What a YdhG-like domain-containing protein asks of a small binder

The target is a YdhG-like domain-containing protein from Bacteria.

Target sequence: MKSPKFNSVEEYLASLDPTKERTLRSVIDLILTQFPELESKMSWNVPNIHRNGKYVVGVCAYKHHLTFSPWSFRVIENFKVRLGKFVLFKNCFQIPVDWEIDEELVKDLVRARLAELD

Starting binder, 73 residues: SMIEALEEIMEEAEENEDNAYELLQAVKKKFGSKISDSSVVKEVEKAIKTMGYEDAFPIVMFMFMQFVQELEQ

Folding the sequences together gives this model.
């Protein structure tokens, strides 16, 4: 089946099954609430969060997992121990579709990426 | 631009329901020598081996998205 092109983050989220939508929406909302200078937008047909055009976080849903990227190889490497329970790649990691969000981890990842951009 | 080319590849891959391996092959075909021996291809191949052809798709996407953006001026 052909994936539609999404015109907004809300349209993307509404296209997901309820469990994935709930989890990704919660992650995005947490970040935007805690870091009010950030904005969400669609890039590459997936949600991204940015500061003045600089990418901070990218997320997406896929068949069996969600993916979170802080857009940084260094942030992932520095968080390697805290991310040890996840399937980890150089610039992203996989989270369960029904992840019980670790809010402090998410906020710390965002802070670390923002520190690189400063 | 490389960003626009990658966006087209990803859109086609989603449209065709390509798996992660097919996405990797499409990126290698389009960018050729700019990418073929790069560390990003090796990391993507490792992700495919680790997670399988289906589940690695978002990893391939995020890896190449970042790689291409960093190659820009």
């Amino acid at each position: 089946m052909k994936s539609p092109k999404f015109n907004s983050v809300e349209e993307y989220l509404a296209s997901l099954d309820p469990t994935k939508e709930r989890t990704l929406r919660s992650v995005i909302d947490l970040i935007l609430t805690q870091f009010p200078e950030l904005e969400s937008k669609m890039s590459w047909n997936v949600p991204n969060i940015h500061r003045n055009g600089k990418y901070v976080v990218g997320v997406c849903a896929y068949k069996h997992h969600l993916t979170f990227s802080p857009w940084s190889f260094r942030v992932i490497e520095n968080f390697k121990v805290r991310l040890g329970k996840f399937v980890l790649f150089k610039n992203c990691f996989q989270i369960p579709v029904d992840w019980e969000i670790d809010e402090e981890l998410v906020k710390d990842l965002v802070r670390a990426r923002l520190a690189e951009l400063d | 631009s490389m960003i626009e080319a990658l966006e087209e590849i990803m859109e086609e891959a989603e449209e065709n329901e390509d798996n992660a391996y097919e996405l990797l092959q499409a990126v290698k075909k389009k960018f050729g020598s700019k990418i073929s021996d790069s560390s990003v291809v090796k990391e993507v191949e490792k992700a495919i081996k680790t997670m399988g052809y289906e589940d690695a798709f978002p990893i391939v996407m995020f890896m190449f998205m970042q790689f291409v953006q960093e190659l820009e001026q």

Every structure and every effect described here is computed, judged from the predicted fit at the interface rather than measured, so whether any of these designs really binds is unknown.

Imagine a version of this binder that differs from the starting design only by glycine in place of Glu17. This loop residue's side chain hydrogen-bonds to the backbone of the target's Met1 and rests against that residue. How would its affinity compare? Lower, by prediction. Glycine settles into no clear position against the target. Having no side chain, it cannot replace those contacts, which probably explains the loss. Glu17 stays.

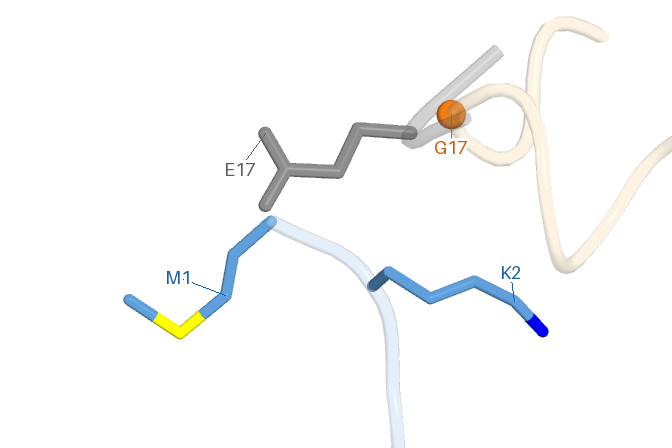
Glycine in place of Glu17, with the target's Met1 and Lys2; the old side chain is gray, the new one orange and the target's residues blue. Throughout, dashed lines are the polar contacts of just the one model drawn; some don't hold up in repeat predictions, and the text doesn't count them.

Would you expect leucine in place of Phe64, on the binder's fourth helix, to loosen its hold on the target? The phenylalanine has no steady contact with the target to begin with. Yes, the predicted hold loosens. Leucine finds no clear place on the target either, so the contacts do not explain the result. Phe64 stays.

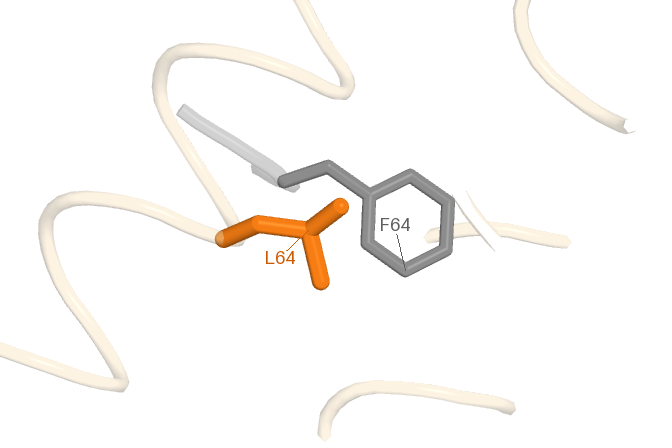
Leucine in place of Phe64, with no target residue close enough to be drawn.

Now take two changes together: glutamate in place of Asp55, in the loop before the fourth helix, and lysine in place of Met61, on that helix. Asp55 lies against the target's His64, and Met61 against its Val46. Does the pair make the binder bind better? Yes, predicted binding goes up. The Glu55 side chain now hydrogen-bonds to the backbone of His64 and to His65, while Lys61 hydrogen-bonds to the backbone of the target's Trp44. Glutamate's longer side chain may help it reach, but the pair shares the credit. Both changes are carried forward.

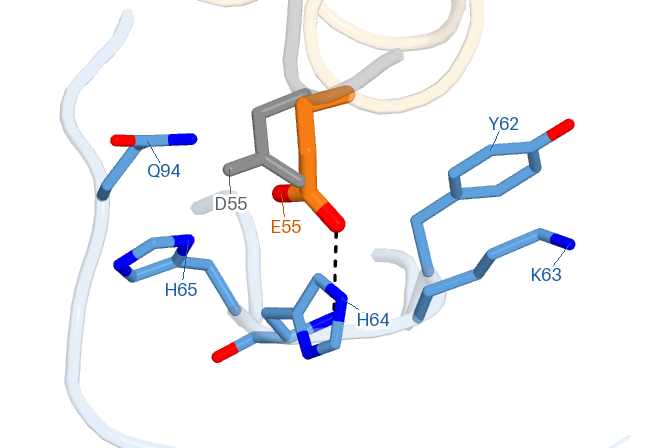
Glutamate in place of Asp55, with the target's Tyr62, Lys63, His64, His65 and Gln94.

Imagine a variant that differs from this new running best only by glutamine in place of Glu54 and alanine in place of Lys61. Glu54, in the same loop as Glu55, touches the target's Tyr62; Lys61 holds the backbone of Trp44. How would its affinity compare? Much lower, by prediction. Neither new residue takes up a clear position at the interface. Alanine is too short and nonpolar to make lysine's hydrogen bond, a likely part of the loss, though the two changes cannot be separated here. Both original residues stay.

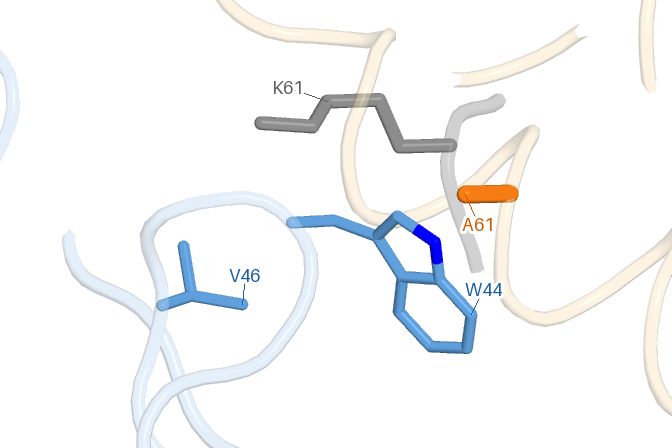
Alanine in place of Lys61, with the target's Trp44 and Val46.

Would you expect leucine in place of Glu55 to loosen the hold? This is the glutamate that has just arrived, bonded to the backbone of His64 and to His65. Yes, and by a large margin in the predictions. Leucine has no settled place there. It cannot form side-chain hydrogen bonds, so a greasy residue seems a poor substitute at this polar spot. Glu55 stays.

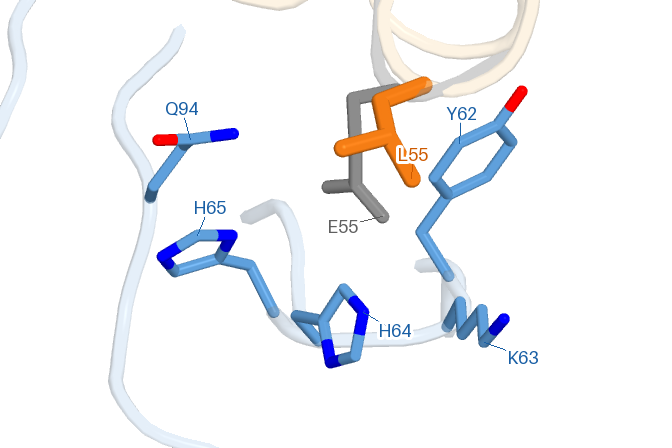
Leucine in place of Glu55, with the target's Tyr62, Lys63, His64, His65 and Gln94.

What about methionine in place of Glu54, this time alone: does the binder bind better? The glutamate touches Tyr62. No, it is predicted to bind worse. Met54 still touches Tyr62, and its backbone even gains a hydrogen bond there, but neighboring Glu55 loses its bond to the backbone of His64. The disturbed neighbor may matter more than the local gain. Glu54 stays.

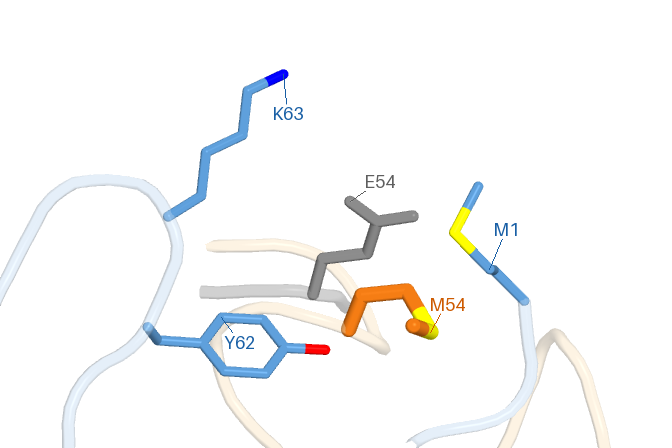
Methionine in place of Glu54, with the target's Met1, Tyr62 and Lys63.

Imagine a variant with phenylalanine in place of Glu7 and threonine in place of Phe62. Glu7, on the first helix, hydrogen-bonds to Trp44 and lies against it. Phe62, on the fourth, fills a pocket formed by the target's Val46, Gly58, Val59, Cys60, Thr67, Ser69 and Trp71, and its backbone bonds to Asn91. How would its affinity compare with the running best? Much lower, by prediction. Neither replacement settles into a clear position. Threonine is far smaller than phenylalanine and would probably leave much of that pocket empty, but the changes came together and share the blame. Neither is kept.

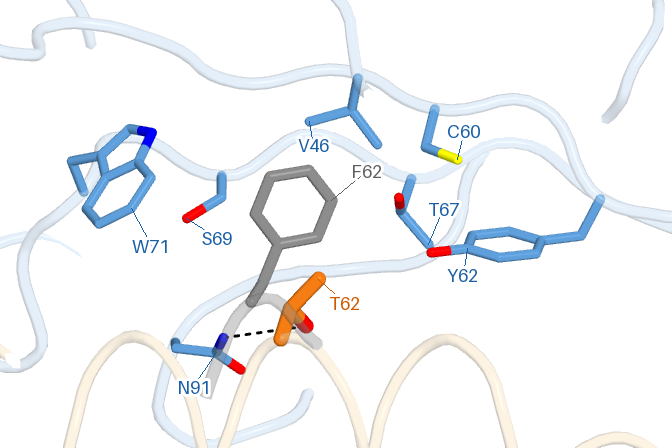
Threonine in place of Phe62, with the target's Val46, Cys60, Tyr62, Thr67, Ser69, Trp71 and Asn91.

Would you expect tryptophan in place of both Glu7 and Glu54 to loosen the hold? Glu7 bonds to Trp44, and Glu54 touches Tyr62, so each bulky ring would arrive beside an aromatic residue of the target. Yes, the hold is predicted to loosen greatly. Neither tryptophan finds a clear position. Two large rings may simply be hard to fit, and two negative charges are gone; which change costs more is unknown. Both glutamates stay.

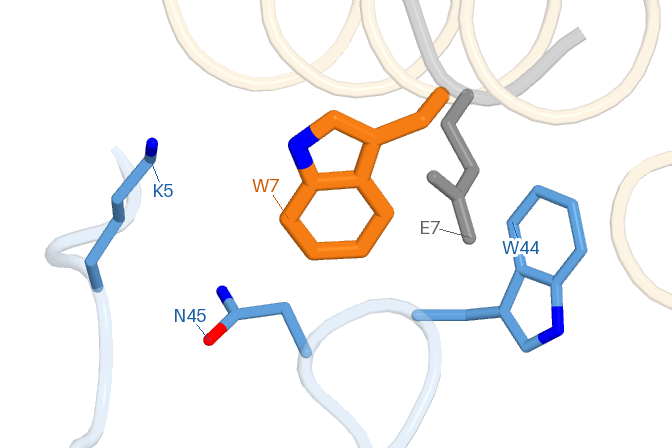
Tryptophan in place of Glu7, with the target's Lys5, Trp44 and Asn45.

Now valine in place of Glu54, along with histidine in place of Pro58 at the start of the fourth helix. Glu54 touches Tyr62, and Pro58 lies against Cys60 and Tyr62. Does the binder bind better? No, worse, by prediction. Val54 keeps no steady contact. His58 still touches Tyr62, and its backbone bonds there, but Cys60 is lost, as are contacts of the binder's Glu15, Ser39 and Val40 with the target's lysines. Those losses may outweigh the gains, and the pair cannot be split. The running best is unchanged.

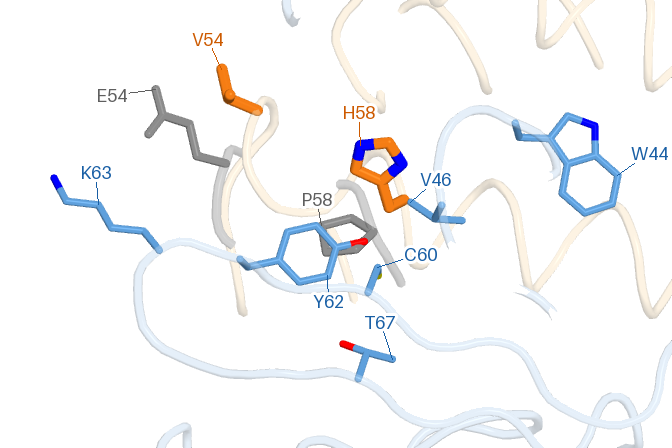
Histidine in place of Pro58 and valine in place of Glu54, with the target's Trp44, Val46, Cys60, Tyr62, Lys63 and Thr67.

Imagine a variant that differs only by leucine in place of Met51, on the third helix, where the methionine lies against the target's Phe89. How would its affinity compare? Much higher, by prediction. Leu51 touches both Phe89 and Gln94, and on the first helix Ile3 and Leu6 come to rest on Trp44. Leucine is as greasy as methionine but more compact, which may suit this spot better. The change is carried forward.

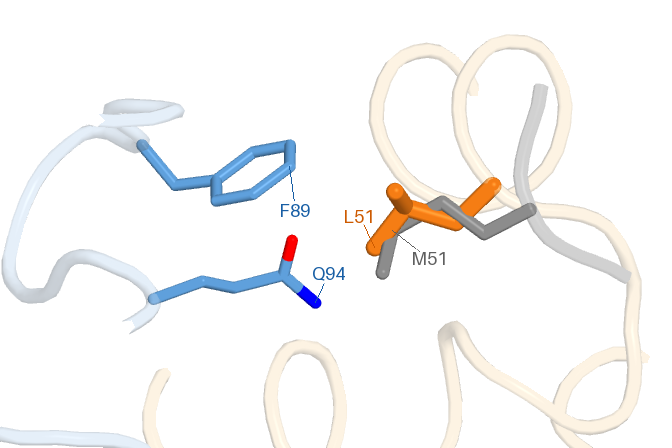
Leucine in place of Met51, with the target's Phe89 and Gln94.

Would you expect glutamine in place of Glu14 to loosen the hold? Glu14, on the first helix, lies against the target's Ser3, and its backbone hydrogen-bonds there. Yes, greatly, according to the predictions. Gln14 only grazes Ser3 and Asn45, and farther away the binder's Phe57 and Gln69 lose contacts with Tyr62 and Tyr55. The two side chains are nearly the same size, so the lost negative charge is a plausible cause, with lysines at positions 2 and 5 of the target. Glu14 stays.

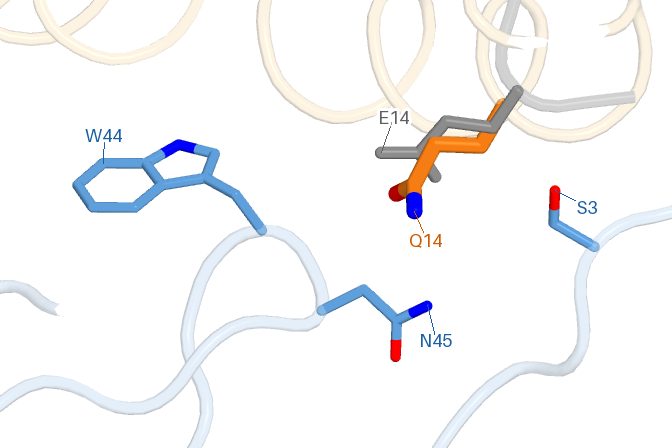
Glutamine in place of Glu14, with the target's Ser3, Trp44 and Asn45.

Valine in place of Glu54 returns, now by itself. In the current running best, Glu54 forms a salt bridge with the target's Lys63, and its backbone bonds to Tyr62. Does the binder bind better? No, predicted binding is worse. Val54 touches Tyr62 but, being uncharged, cannot pair with Lys63, which probably explains the drop. Glu54 stays.

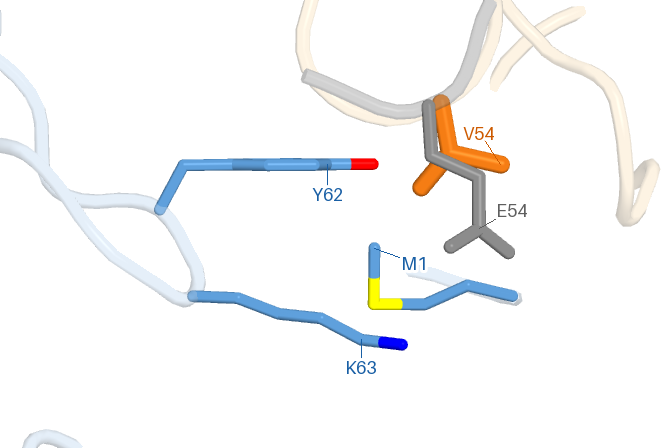
Valine in place of Glu54, with the target's Met1, Tyr62 and Lys63.

Imagine a variant with methionine in place of Pro58, which lies against Tyr62. How would its affinity compare? Much lower, by prediction, which may surprise you: Met58 touches Val46, Cys60 and Tyr62, and its backbone bonds to Tyr62. Yet on the first helix Ile3 and Leu6 come away from Trp44, and Glu11 loses its salt bridge with Lys5. The local contacts do not explain the loss; the distant ones may. Pro58 stays.

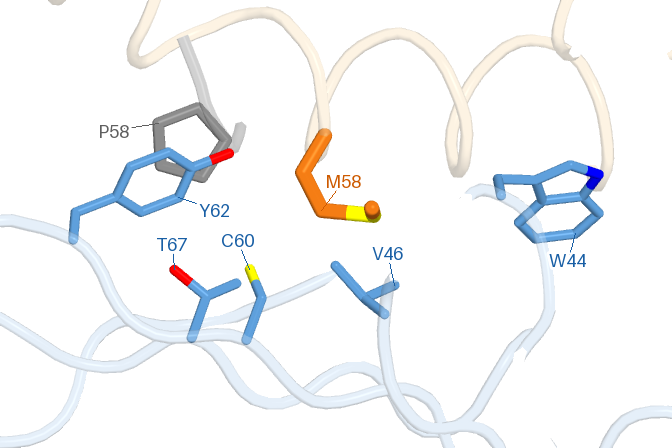
Methionine in place of Pro58, with the target's Trp44, Val46, Cys60, Tyr62 and Thr67.

Would you expect tryptophan in place of Met10 together with aspartate in place of Glu17 to loosen the hold? Met10, on the first helix, rests on Trp44, while Glu17 just grazes Met1. Yes, it is predicted to loosen. Trp10 still rests on Trp44, and Asp17 only brushes Lys2, but Glu14 and Glu54 lose backbone hydrogen bonds to the target. The bulkier ring may shift the helix, though nothing here isolates either change. Neither is kept.

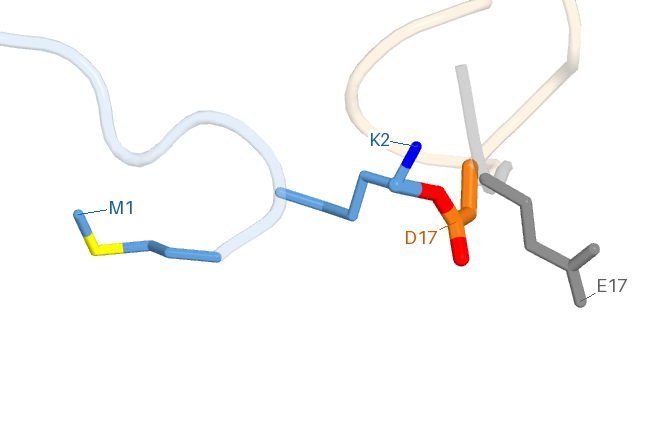
Aspartate in place of Glu17, with the target's Met1 and Lys2.

Next, phenylalanine in place of Met65, on the fourth helix, where the methionine lies against Trp44 and Trp71. Does the binder bind better? Yes, predicted binding goes up. Phe65 keeps both tryptophans and adds Ser43 and Tyr55. A flat aromatic ring probably suits a site lined with other aromatic rings. The change is carried forward.

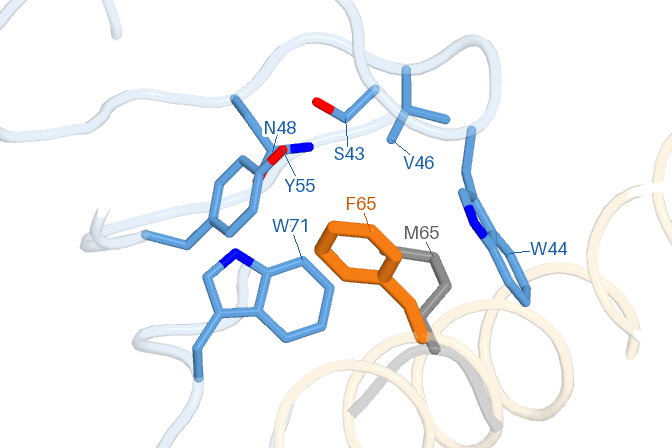
Phenylalanine in place of Met65, with the target's Ser43, Trp44, Val46, Asn48, Tyr55 and Trp71.

Imagine a variant with arginine in place of Gln66. The glutamine's side chain bonds to the backbone of Trp71 and to Asn91, and lies against Trp71, Phe73 and Asn91. How would its affinity compare? Much lower, by prediction. Arg66 keeps Trp71 and Phe73 but loses Asn91, and its positive charge sits close to the target's Arg113. That repulsion, with the lost bond, likely accounts for the drop. Gln66 stays.

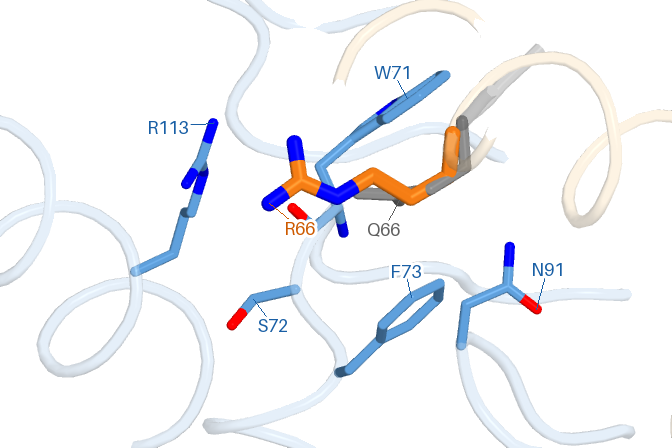
Arginine in place of Gln66, with the target's Trp71, Ser72, Phe73, Asn91 and Arg113.

Would you expect leucine in place of Phe65 to loosen the hold? The phenylalanine touches Ser43, Trp44, Tyr55 and Trp71. Yes, by a large margin in the predictions. Leu65 keeps the two tryptophans but loses Ser43 and Tyr55. Leucine is greasy too, but smaller and not aromatic, so greasiness alone does not seem to be enough here. Phe65 stays.

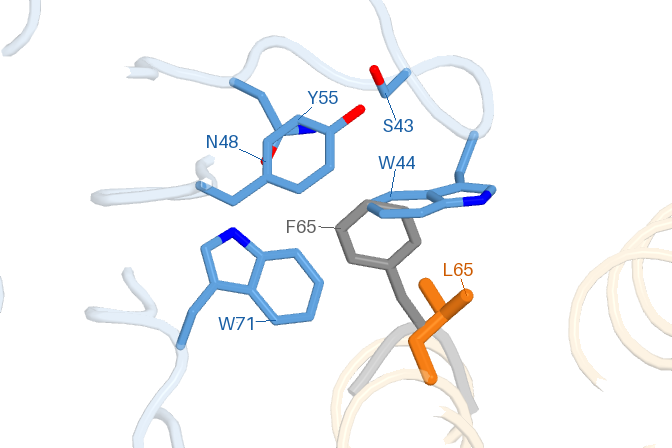
Leucine in place of Phe65, with the target's Ser43, Trp44, Asn48, Tyr55 and Trp71.

The overall best is therefore the running best that carries Leu51, Glu55, Lys61 and Phe65, predicted to bind far better than the starting design.

Final binder: SMIEALEEIMEEAEENEDNAYELLQAVKKKFGSKISDSSVVKEVEKAIKTLGYEEAFPIVKFMFFQFVQELEQ

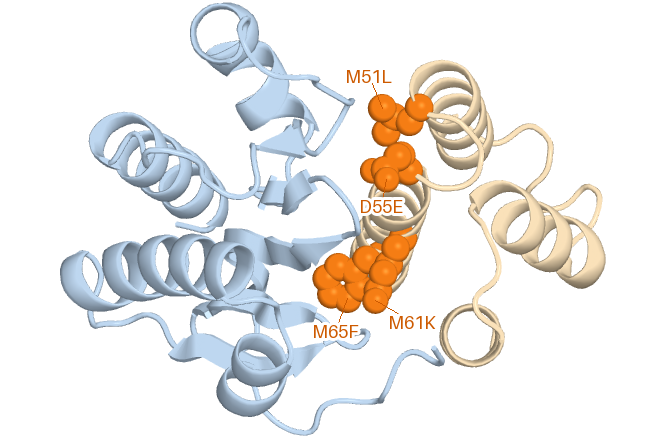
The whole final complex, with the target pale blue, the binder pale orange and the side chains that differ from the start as orange spheres.

So what does this target want from a binder? The predictions favor a fourth helix that carries much of the interface. Position 65 wants an aromatic ring among Trp44, Tyr55 and Trp71: phenylalanine is favored over both methionine and leucine. Position 62 appears to want a large greasy side chain for its pocket, though threonine was tried there only alongside another change. Position 66 wants a neutral, polar glutamine for Trp71 and Asn91, not a positive charge near Arg113. Position 61 seems to suit lysine, though only paired changes speak to it. Position 58 favors proline, clearly over methionine and less certainly over histidine.

On the third helix, position 51 favors compact, greasy leucine against Phe89. In the loop that follows, keep glutamate at 54, near Lys63, where every replacement lost, and at 55, beside His64 and His65, where leucine fared badly. Toward the target's first residues, with their lysines, the predictions favor glutamate at 14 and 17, and perhaps at 7.

What should you avoid? Trading these acids for greasy or neutral residues, adding positive charge beside Arg113, and counting on new local contacts alone: methionine at 58 gained several and was still predicted to bind far worse.